The target is cytochrome B5 from Clostridium.

Target sequence: MPTEFTINELQKYNGRNGMAALVAINGTVYDVADVKAWQNGVHFGVMAGKDVTKAFLNCHSENKDKILSNLRVVGTLID

Starting antibody Fv, with heavy (HC) and light (LC) chains each numbered sequentially: VH: QVQLQESGPGLVKPSETLSLTCSISGVSISGRYWSWIRQSPGKGLEWIGYILHASITNYNPSLKSRLTISVDTSKNQFSLKITSVTAADTAVYYCASSTRSLRGGLDYWGQGTPVTVSS VL: EIVLTQSPATLSVSPGGRASLSCRASQSVGNFLSWYQQKPGQAPRLVIYGADKRATDISPRFSGSRSGTDFNLTISRMQSGDFAVYFCQQARRLQDTFGQGTKLEIK

Here is the predicted structure of the unmutated complex.
């Protein structure tokens, strides 16, 4: 069973002070290794430590599935 | 220079707990995936699990009920415990690490420590 | 669970020759695919990460490629130190997995 995160737990992983940079998209938690990198109009560095589902779904990229396939899964969001 | 070194008993009795420590020098624990992998003639390389940032753990589902991976940041070490061992847990055990930019590639490995489970 | 199937199980190549090793993933792993070299009595050594990027101090004779879920490791101008077992590994999902290995031996 994968590691489960609450929204409060996820907020710790904002890529600052040596912390991992994690985001949640549609209930899945991903490691965004280069938080400053832009991939098809999405900038995860601004949104690390958050549920970014709305921002991701509002992205105009035709390659949403390709973007997700290039993110490492590290857990699930439970709230 | 980065060095990882496994330590712990090389012989463990069936039903007891296998306990290993990986000592880390030359790199900080933060920001990396810290993994345990084991290797045996019958099973090849088998991923046991990892710990990220001292608290995020993911375990091999076939072993999960018996596993604990933890970090001691004050000693710059991370550890593995496997409870209720059997002969199937006999292997060479490696600690290894990956930074996030390596896409899961494990760039540092310990030299490996053999563990035998035998009466 | 993502299964990585390596082929062939054993590949014989003459010194100076060219080797091509295959790794097929049972589902998409993106570019979270790595290759390792392992010699007897040693830990595995990272050769390729991110499907096609060489690890530190790895000769340009080594190259990786990806087509969908099919991955290849190519070694040109084989040298004596290149004869070893090679493993692929994926880390895209929660459970990392390894291929069963390809033994690259002298012909």
């Amino acid at each position: 069973m994968p590691t489960e995160f609450t929204i409060n737990e996820l907020q710790k992983y904002n890529g600052r002070n040596g912390m991992a940079a994690l985001v949640a998209i549609n209930g899945t938690v991903y490691d965004v290794a280069d938080v400053k990198a832009w991939q098809n109009g999405v900038h995860f560095g601004v949104m690390a430590g958050k549920d970014v589902t709305k921002a991701f779904l509002n992205c105009h990229s035709e390659n949403k599935d390709k973007i997700l396939s290039n993110l490492r899964v590290v857990g699930t969001l439970i709230d | 220079q980065v060095q990882l070194q496994e330590s712990g008993p090389g012989l463990v009795k069936p039903s007891e707990t296998l306990s290993l420590t990986c000592s880390i020098s030359g790199v900080s624990i933060s920001g990396r995936y810290w993994s345990w992998i084991r290797q045996s003639p019958g099973k090849g390389l088998e991923w046991i699990g990892y710990i990220l940032h001292a608290s995020i753990t993911n375990y091999n589902p076939s072993l999960k009920s018996r596993l604990t991976i933890s970090v001691d940041t004050s000693k710059n070490q991370f550890s593995l415990k496997i409870t209720s061992v059997t002969a199937a847990d006999t292997a060479v055990y490696y600690c290894a690490s990956s930074t996030r930019s390596l896409r899961g590639g494990l760039d540092y490995w310990g030299q490996g420590t053999p563990v035998t489970v035998s009466s | 669970e993502i299964v990585l199937t390596q082929s062939p199980a054993t590949l014989s190549v003459s010194p100076g020759g060219r080797a091509s090793l295959s790794c097929r993933a049972s589902q998409s792993v993106g570019n979270f695919l790595s290759w390792y070299q392992q010699k007897p009595g040693q830990a595995p050594r990272l050769v390729i990460y991110g499907a096609d990027k060489r690890a530190t101090d790895i000769s340009p004779r080594f190259s990786g490629s990806r087509s969908g879920t099919d991955f290849n490791l190519t070694i040109s101008r084989m040298q004596s130190g290149d004869f070893a077992v090679y493993f692929c590994q994926q880390a895209r999902r929660l459970q990392d997995t390894f291929g069963q290995g390809t033994k690259l031996e002298i012909k």

Every structure and every effect on binding described here comes from computation, not from an experiment.

## Variant 1: LC R93->Q

For LC R93->Q, the prediction is unchanged affinity. This CDR-L3 arginine only grazes target V73, and glutamine does the same. The positive charge appears to contribute little here, and we keep the starting design.

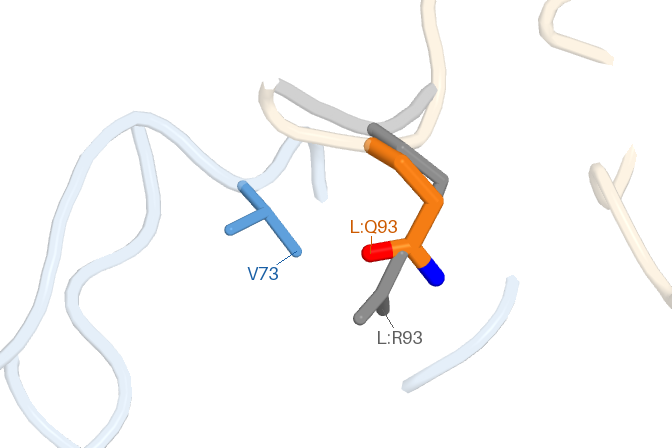
LC R93->Q beside target V73, with the old side chain in gray, the new one in orange and target residues in blue. Dashes in these pictures mark polar contacts in a single prediction; a bond that most other predictions lack is treated as absent in the text.

## Variant 2: HC L52->G

HC L52->G is predicted to weaken binding severely. The leucine, in CDR-H2, only brushes target A20 and D31, yet with glycine the complex can no longer be modelled reliably. Such light contact hardly explains the loss. Perhaps leucine supports the shape of the loop, which flexible glycine cannot do. We keep the leucine.

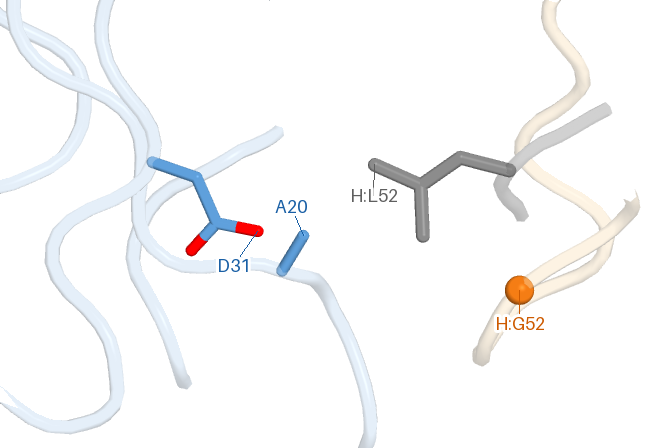
HC L52->G with target A20 and D31.

## Variant 3: HC G104->E and LC R92->A

The computed outcome of HC G104->E with LC R92->A is a loss of binding. LC R92, in CDR-L3, hydrogen bonds to the backbone of target L68, S69 and L71 and rests against S69. Alanine retains only the main-chain bond to target V73.

In CDR-H3, G104 lightly touches target R72, while glutamate finds no lasting partner despite its complementary charge. HC R100 also loses contact with target D31. Either mutation could be responsible, and neither is kept.

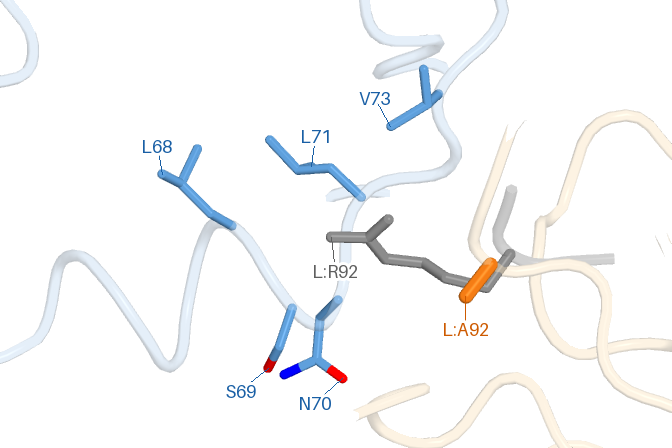
LC R92->A with target L68, S69, N70, L71 and V73.

## Variant 4: LC R92->Y

Benchmarked against the best design so far, LC R92->Y ranks about equally for predicted binding. Tyrosine still lies against target S69 but gives up the hydrogen bonds at this position, and LC A91 loses its bond to target R72.

Meanwhile, neighbouring LC R93 takes over the bonds to the backbone of target L68 and L71, and HC N58 gains contact with target P2. This compensation may explain the tie. We stay with the starting design.

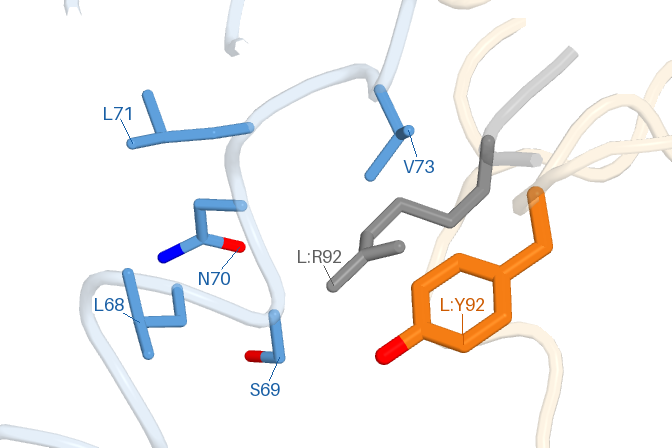
LC R92->Y with target L68, S69, N70, L71 and V73.

## Variant 5: HC R103->P

With HC R103->P, predicted affinity stays level. The CDR-H3 arginine hydrogen bonds to the backbone of target N70, whereas proline makes no persistent contact. That bond seems dispensable, but removing it brings no advantage, so arginine stays.

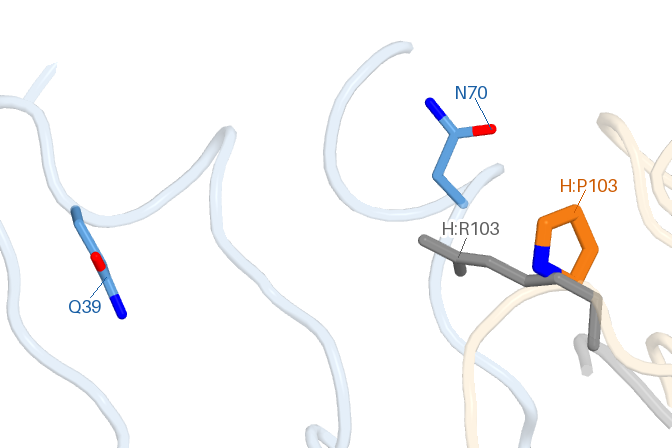
HC R103->P with target Q39 and N70.

## Variant 6: HC Y50->F and HC S101->R

Together, HC Y50->F and HC S101->R weaken modelled binding. Y50, in CDR-H2, skims target R72, V73 and V74. Phenylalanine, lacking the hydroxyl, skims only R72 and V74. At position 101 in CDR-H3, neither serine nor arginine consistently reaches the target. These small differences do not explain the loss or tell us which mutation causes it. Both are dropped.

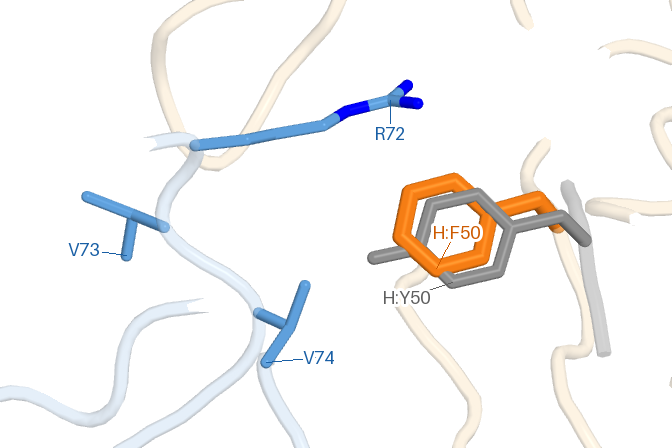
HC Y50->F with target R72, V73 and V74.

## Variant 7: HC H53->Q

The predicted outcome of HC H53->Q is better engagement of the target. This CDR-H2 histidine sits against target Y13 and M19. Glutamine preserves that packing and adds hydrogen bonds to the backbone of target G18 and A20. Its flexible side chain ends in an amide that can both donate and accept hydrogen bonds, which probably suits this exposed backbone. This becomes the best design so far.

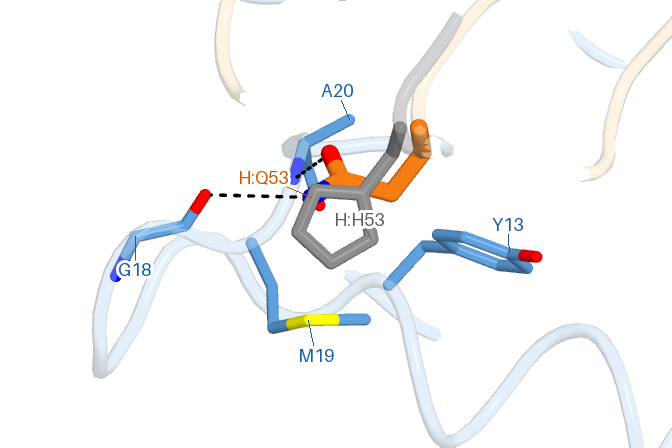
HC H53->Q with target Y13, G18, M19 and A20.

## Variant 8: HC Y33->V

Against that new design, HC Y33->V ranks far lower for predicted binding. The CDR-H1 tyrosine does two jobs: it hydrogen bonds to target D31, and it presses against target R72 and V74. Valine is short, has no hydroxyl and merely grazes R72. Losing both jobs likely accounts for the drop, and tyrosine stays.

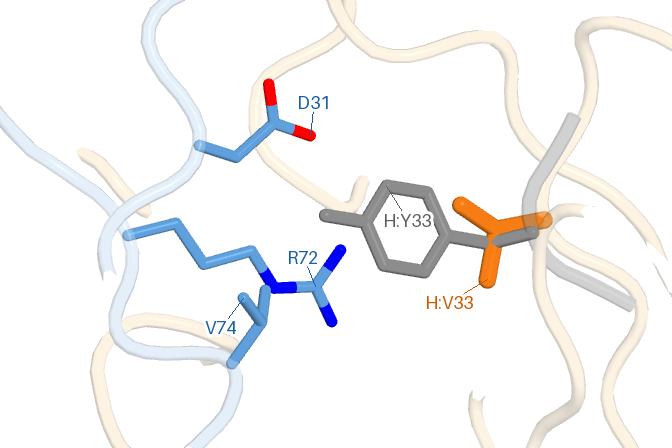
HC Y33->V with target D31, R72 and V74.

## Variant 9: LC A91->Q

LC A91->Q gives about the same predicted affinity. This CDR-L3 residue hydrogen bonds to target R72 through its own backbone, which glutamine does just as alanine does. The longer side chain adds no contact, so we keep alanine.

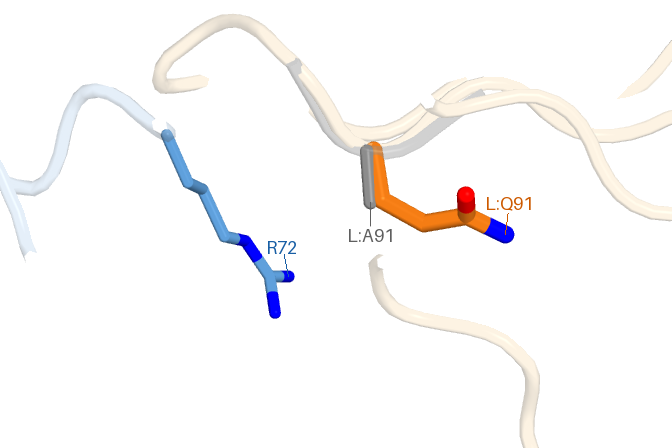
LC A91->Q with target R72.

## Variant 10: LC R92->Q

LC R92->Q is predicted to improve binding. Glutamine keeps arginine's hydrogen bonds to the backbone of target L68 and L71, along with the main-chain bond to V73, although it loses the contacts with S69.

The contacts alone do not explain the gain. A shorter, neutral side chain may make the remaining bonds at less cost in flexibility, and without placing a positive charge near target R72. Shedding the charge seems insufficient by itself, since tyrosine only ties. We carry LC Q92 forward alongside HC Q53.

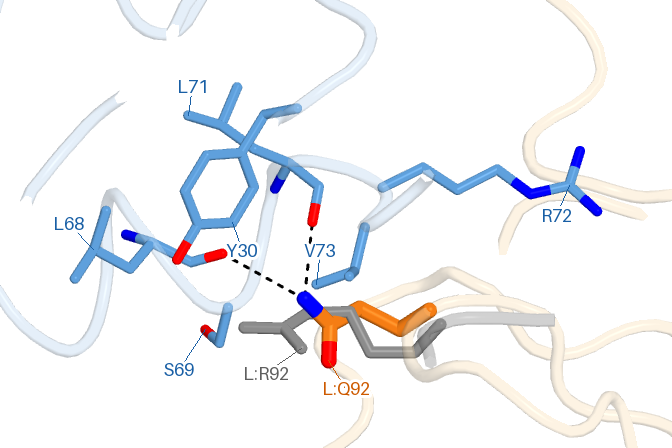
LC R92->Q with target Y30, L68, S69, L71, R72 and V73.

## Variant 11: HC Y33->L

The computed outcome of HC Y33->L is a large loss of binding. Like valine, leucine only brushes target R72, forfeiting the hydrogen bond to D31 and the packing with R72 and V74. HC Q53 gains contact with target A20, but that does not make up the difference.

A larger aliphatic side chain is therefore no rescue. The site appears to need tyrosine's ring, its hydroxyl or both, and we keep it.

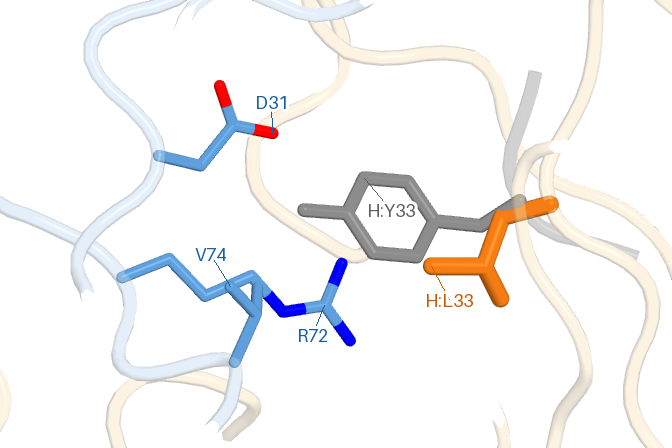
HC Y33->L with target D31, R72 and V74.

## Variant 12: HC R100->T and LC L94->A

Compared with the best design so far, HC R100->T with LC L94->A ranks higher for predicted binding. Both side chains shrink. In CDR-H3, R100 lies against target A20, D31 and A33, while threonine meets only A33. In CDR-L3, L94 contacts target P2, V73 and V74, while alanine meets only P2.

Elsewhere, HC K64 loses its packing with target M1, and LC G30 gains a main-chain hydrogen bond with target S69. Less bulk may let the antibody settle more comfortably, but we cannot credit either mutation alone. Both are carried forward.

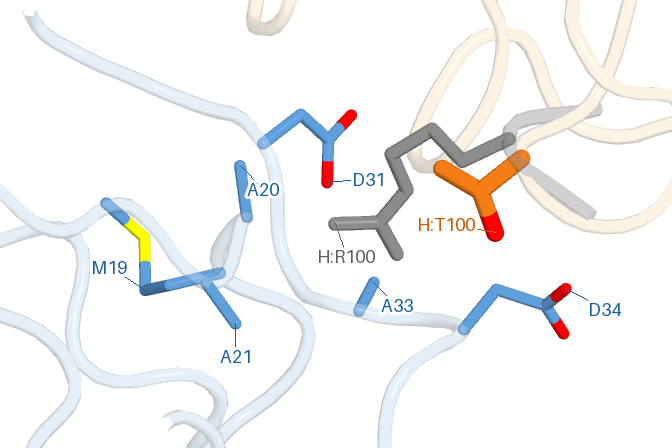
HC R100->T with target M19, A20, A21, D31, A33 and D34.

## Variant 13: LC R93->Q and LC D96->E

LC R93->Q with LC D96->E leaves predicted affinity where it is. Position 93 still just grazes target V73. At position 96, also in CDR-L3, glutamate preserves aspartate's salt bridge with target R72, and nearby LC A94 gains contact with V73. The bridge appears to tolerate either acid. Neither mutation is adopted.

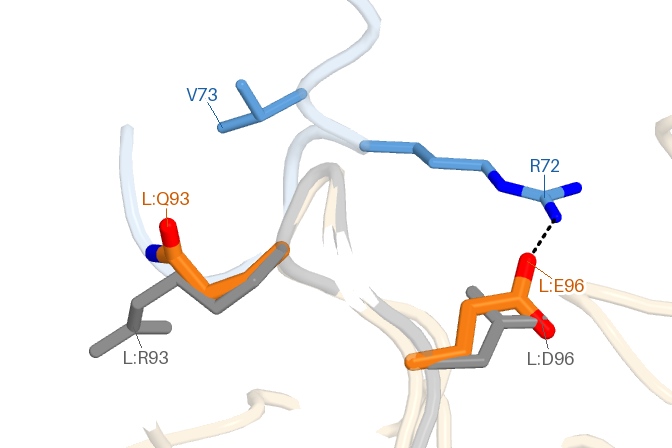
LC D96->E and LC R93->Q with target R72 and V73.

## Variant 14: HC T57->V

HC T57->V has essentially no effect on modelled binding. This CDR-H2 residue uses its backbone to hydrogen bond with target T3. Valine has much the same shape as threonine and keeps that bond, suggesting the hydroxyl is unnecessary. With nothing gained, threonine remains.

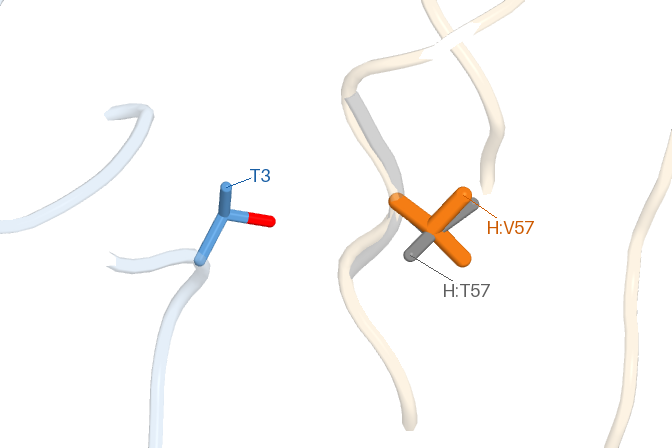
HC T57->V with target T3.

## Variant 15: LC R93->Q

The predicted outcome of LC R93->Q alone, now on the best design so far, is no real change. Either side chain makes only glancing contact with target V73, as in the starting design. The mutations adopted since then do not seem to have made this position more sensitive, and arginine stays.

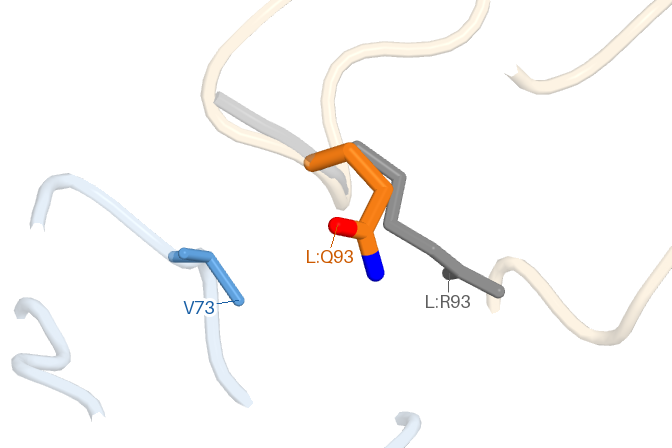
LC R93->Q with target V73.

## Variant 16: HC S55->R

Set against the best design so far, HC S55->R ranks about equally for predicted binding. The CDR-H2 serine hydrogen bonds to target Y13, which arginine only brushes. That bond appears to be expendable, but we have no gain to carry forward.

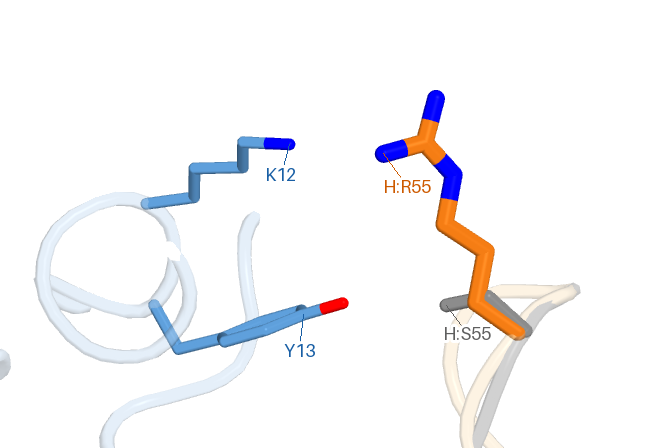
HC S55->R with target K12 and Y13.

## Variant 17: HC S55->R and HC T57->V

For HC S55->R with HC T57->V, predicted affinity is essentially unchanged. This time arginine trades serine's bond to target Y13 for a salt bridge with target E9, while valine keeps the backbone bond to T3. A salt bridge exposed to water often yields little net benefit, which may be the case here. Neither mutation is kept.

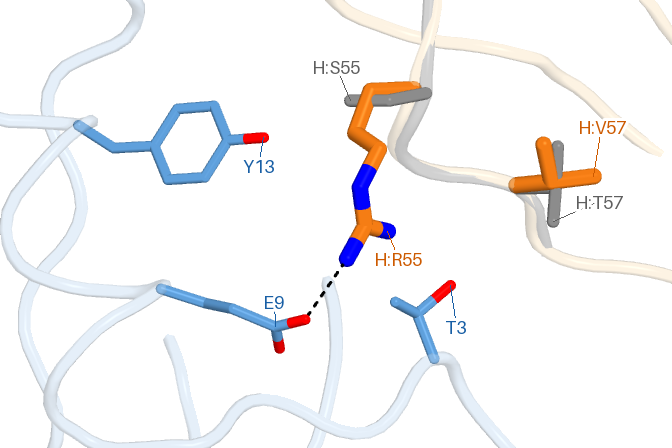
HC S55->R and HC T57->V with target T3, E9 and Y13.

## The final design

The best design overall is variant 12, carrying HC H53->Q, HC R100->T, LC R92->Q and LC L94->A. Its interface is modelled with confidence, and its predicted binding is far better than that of the starting design.

Final sequence: VH: QVQLQESGPGLVKPSETLSLTCSISGVSISGRYWSWIRQSPGKGLEWIGYILQASITNYNPSLKSRLTISVDTSKNQFSLKITSVTAADTAVYYCASSTTSLRGGLDYWGQGTPVTVSS VL: EIVLTQSPATLSVSPGGRASLSCRASQSVGNFLSWYQQKPGQAPRLVIYGADKRATDISPRFSGSRSGTDFNLTISRMQSGDFAVYFCQQAQRAQDTFGQGTKLEIK

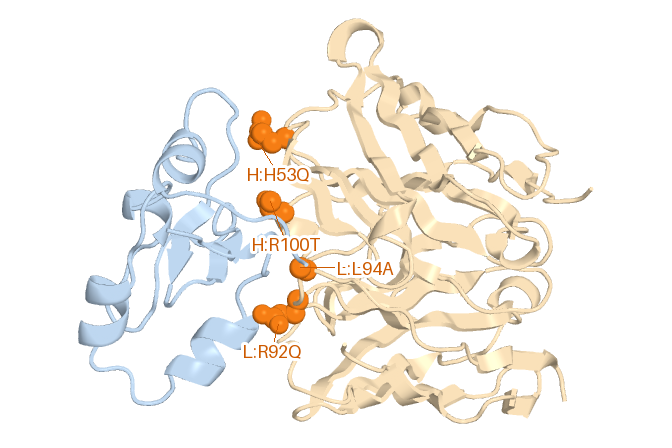
The whole final complex, with the target in pale blue, the binder in pale orange and side chains that differ from the start as orange spheres.

## What this target wants

The predictions favor a binder that surrounds target R72 and its neighbours. HC Y33 lies against R72 and V74 while bonding to D31, LC F32 covers N70 through R72, and an acid at LC 96 pairs with R72. Nearer the target's N-terminus, HC I56 supplies hydrophobic contact with T3, F5 and Y13, and HC N58 bonds to the backbone of T3 and V74. LC F32, HC I56 and HC N58 are never mutated, so their importance is inferred from structure alone.

Where the target exposes backbone, the predictions favor glutamine: at HC 53 for G18 and A20, and at LC 92 for L68 and L71. They also favor the smaller pairing of HC T100 and LC A94. The substitutions tried at HC 55, 57 and 103 and at LC 91 and 93 make little difference.

Above all, the predictions argue against replacing HC Y33 with an aliphatic residue or HC L52 with glycine. They also disfavor HC G104->E combined with LC R92->A, and HC Y50->F combined with HC S101->R. What they favor is an aromatic anchor, well-placed neutral hydrogen bonds and an intact CDR-H2 loop.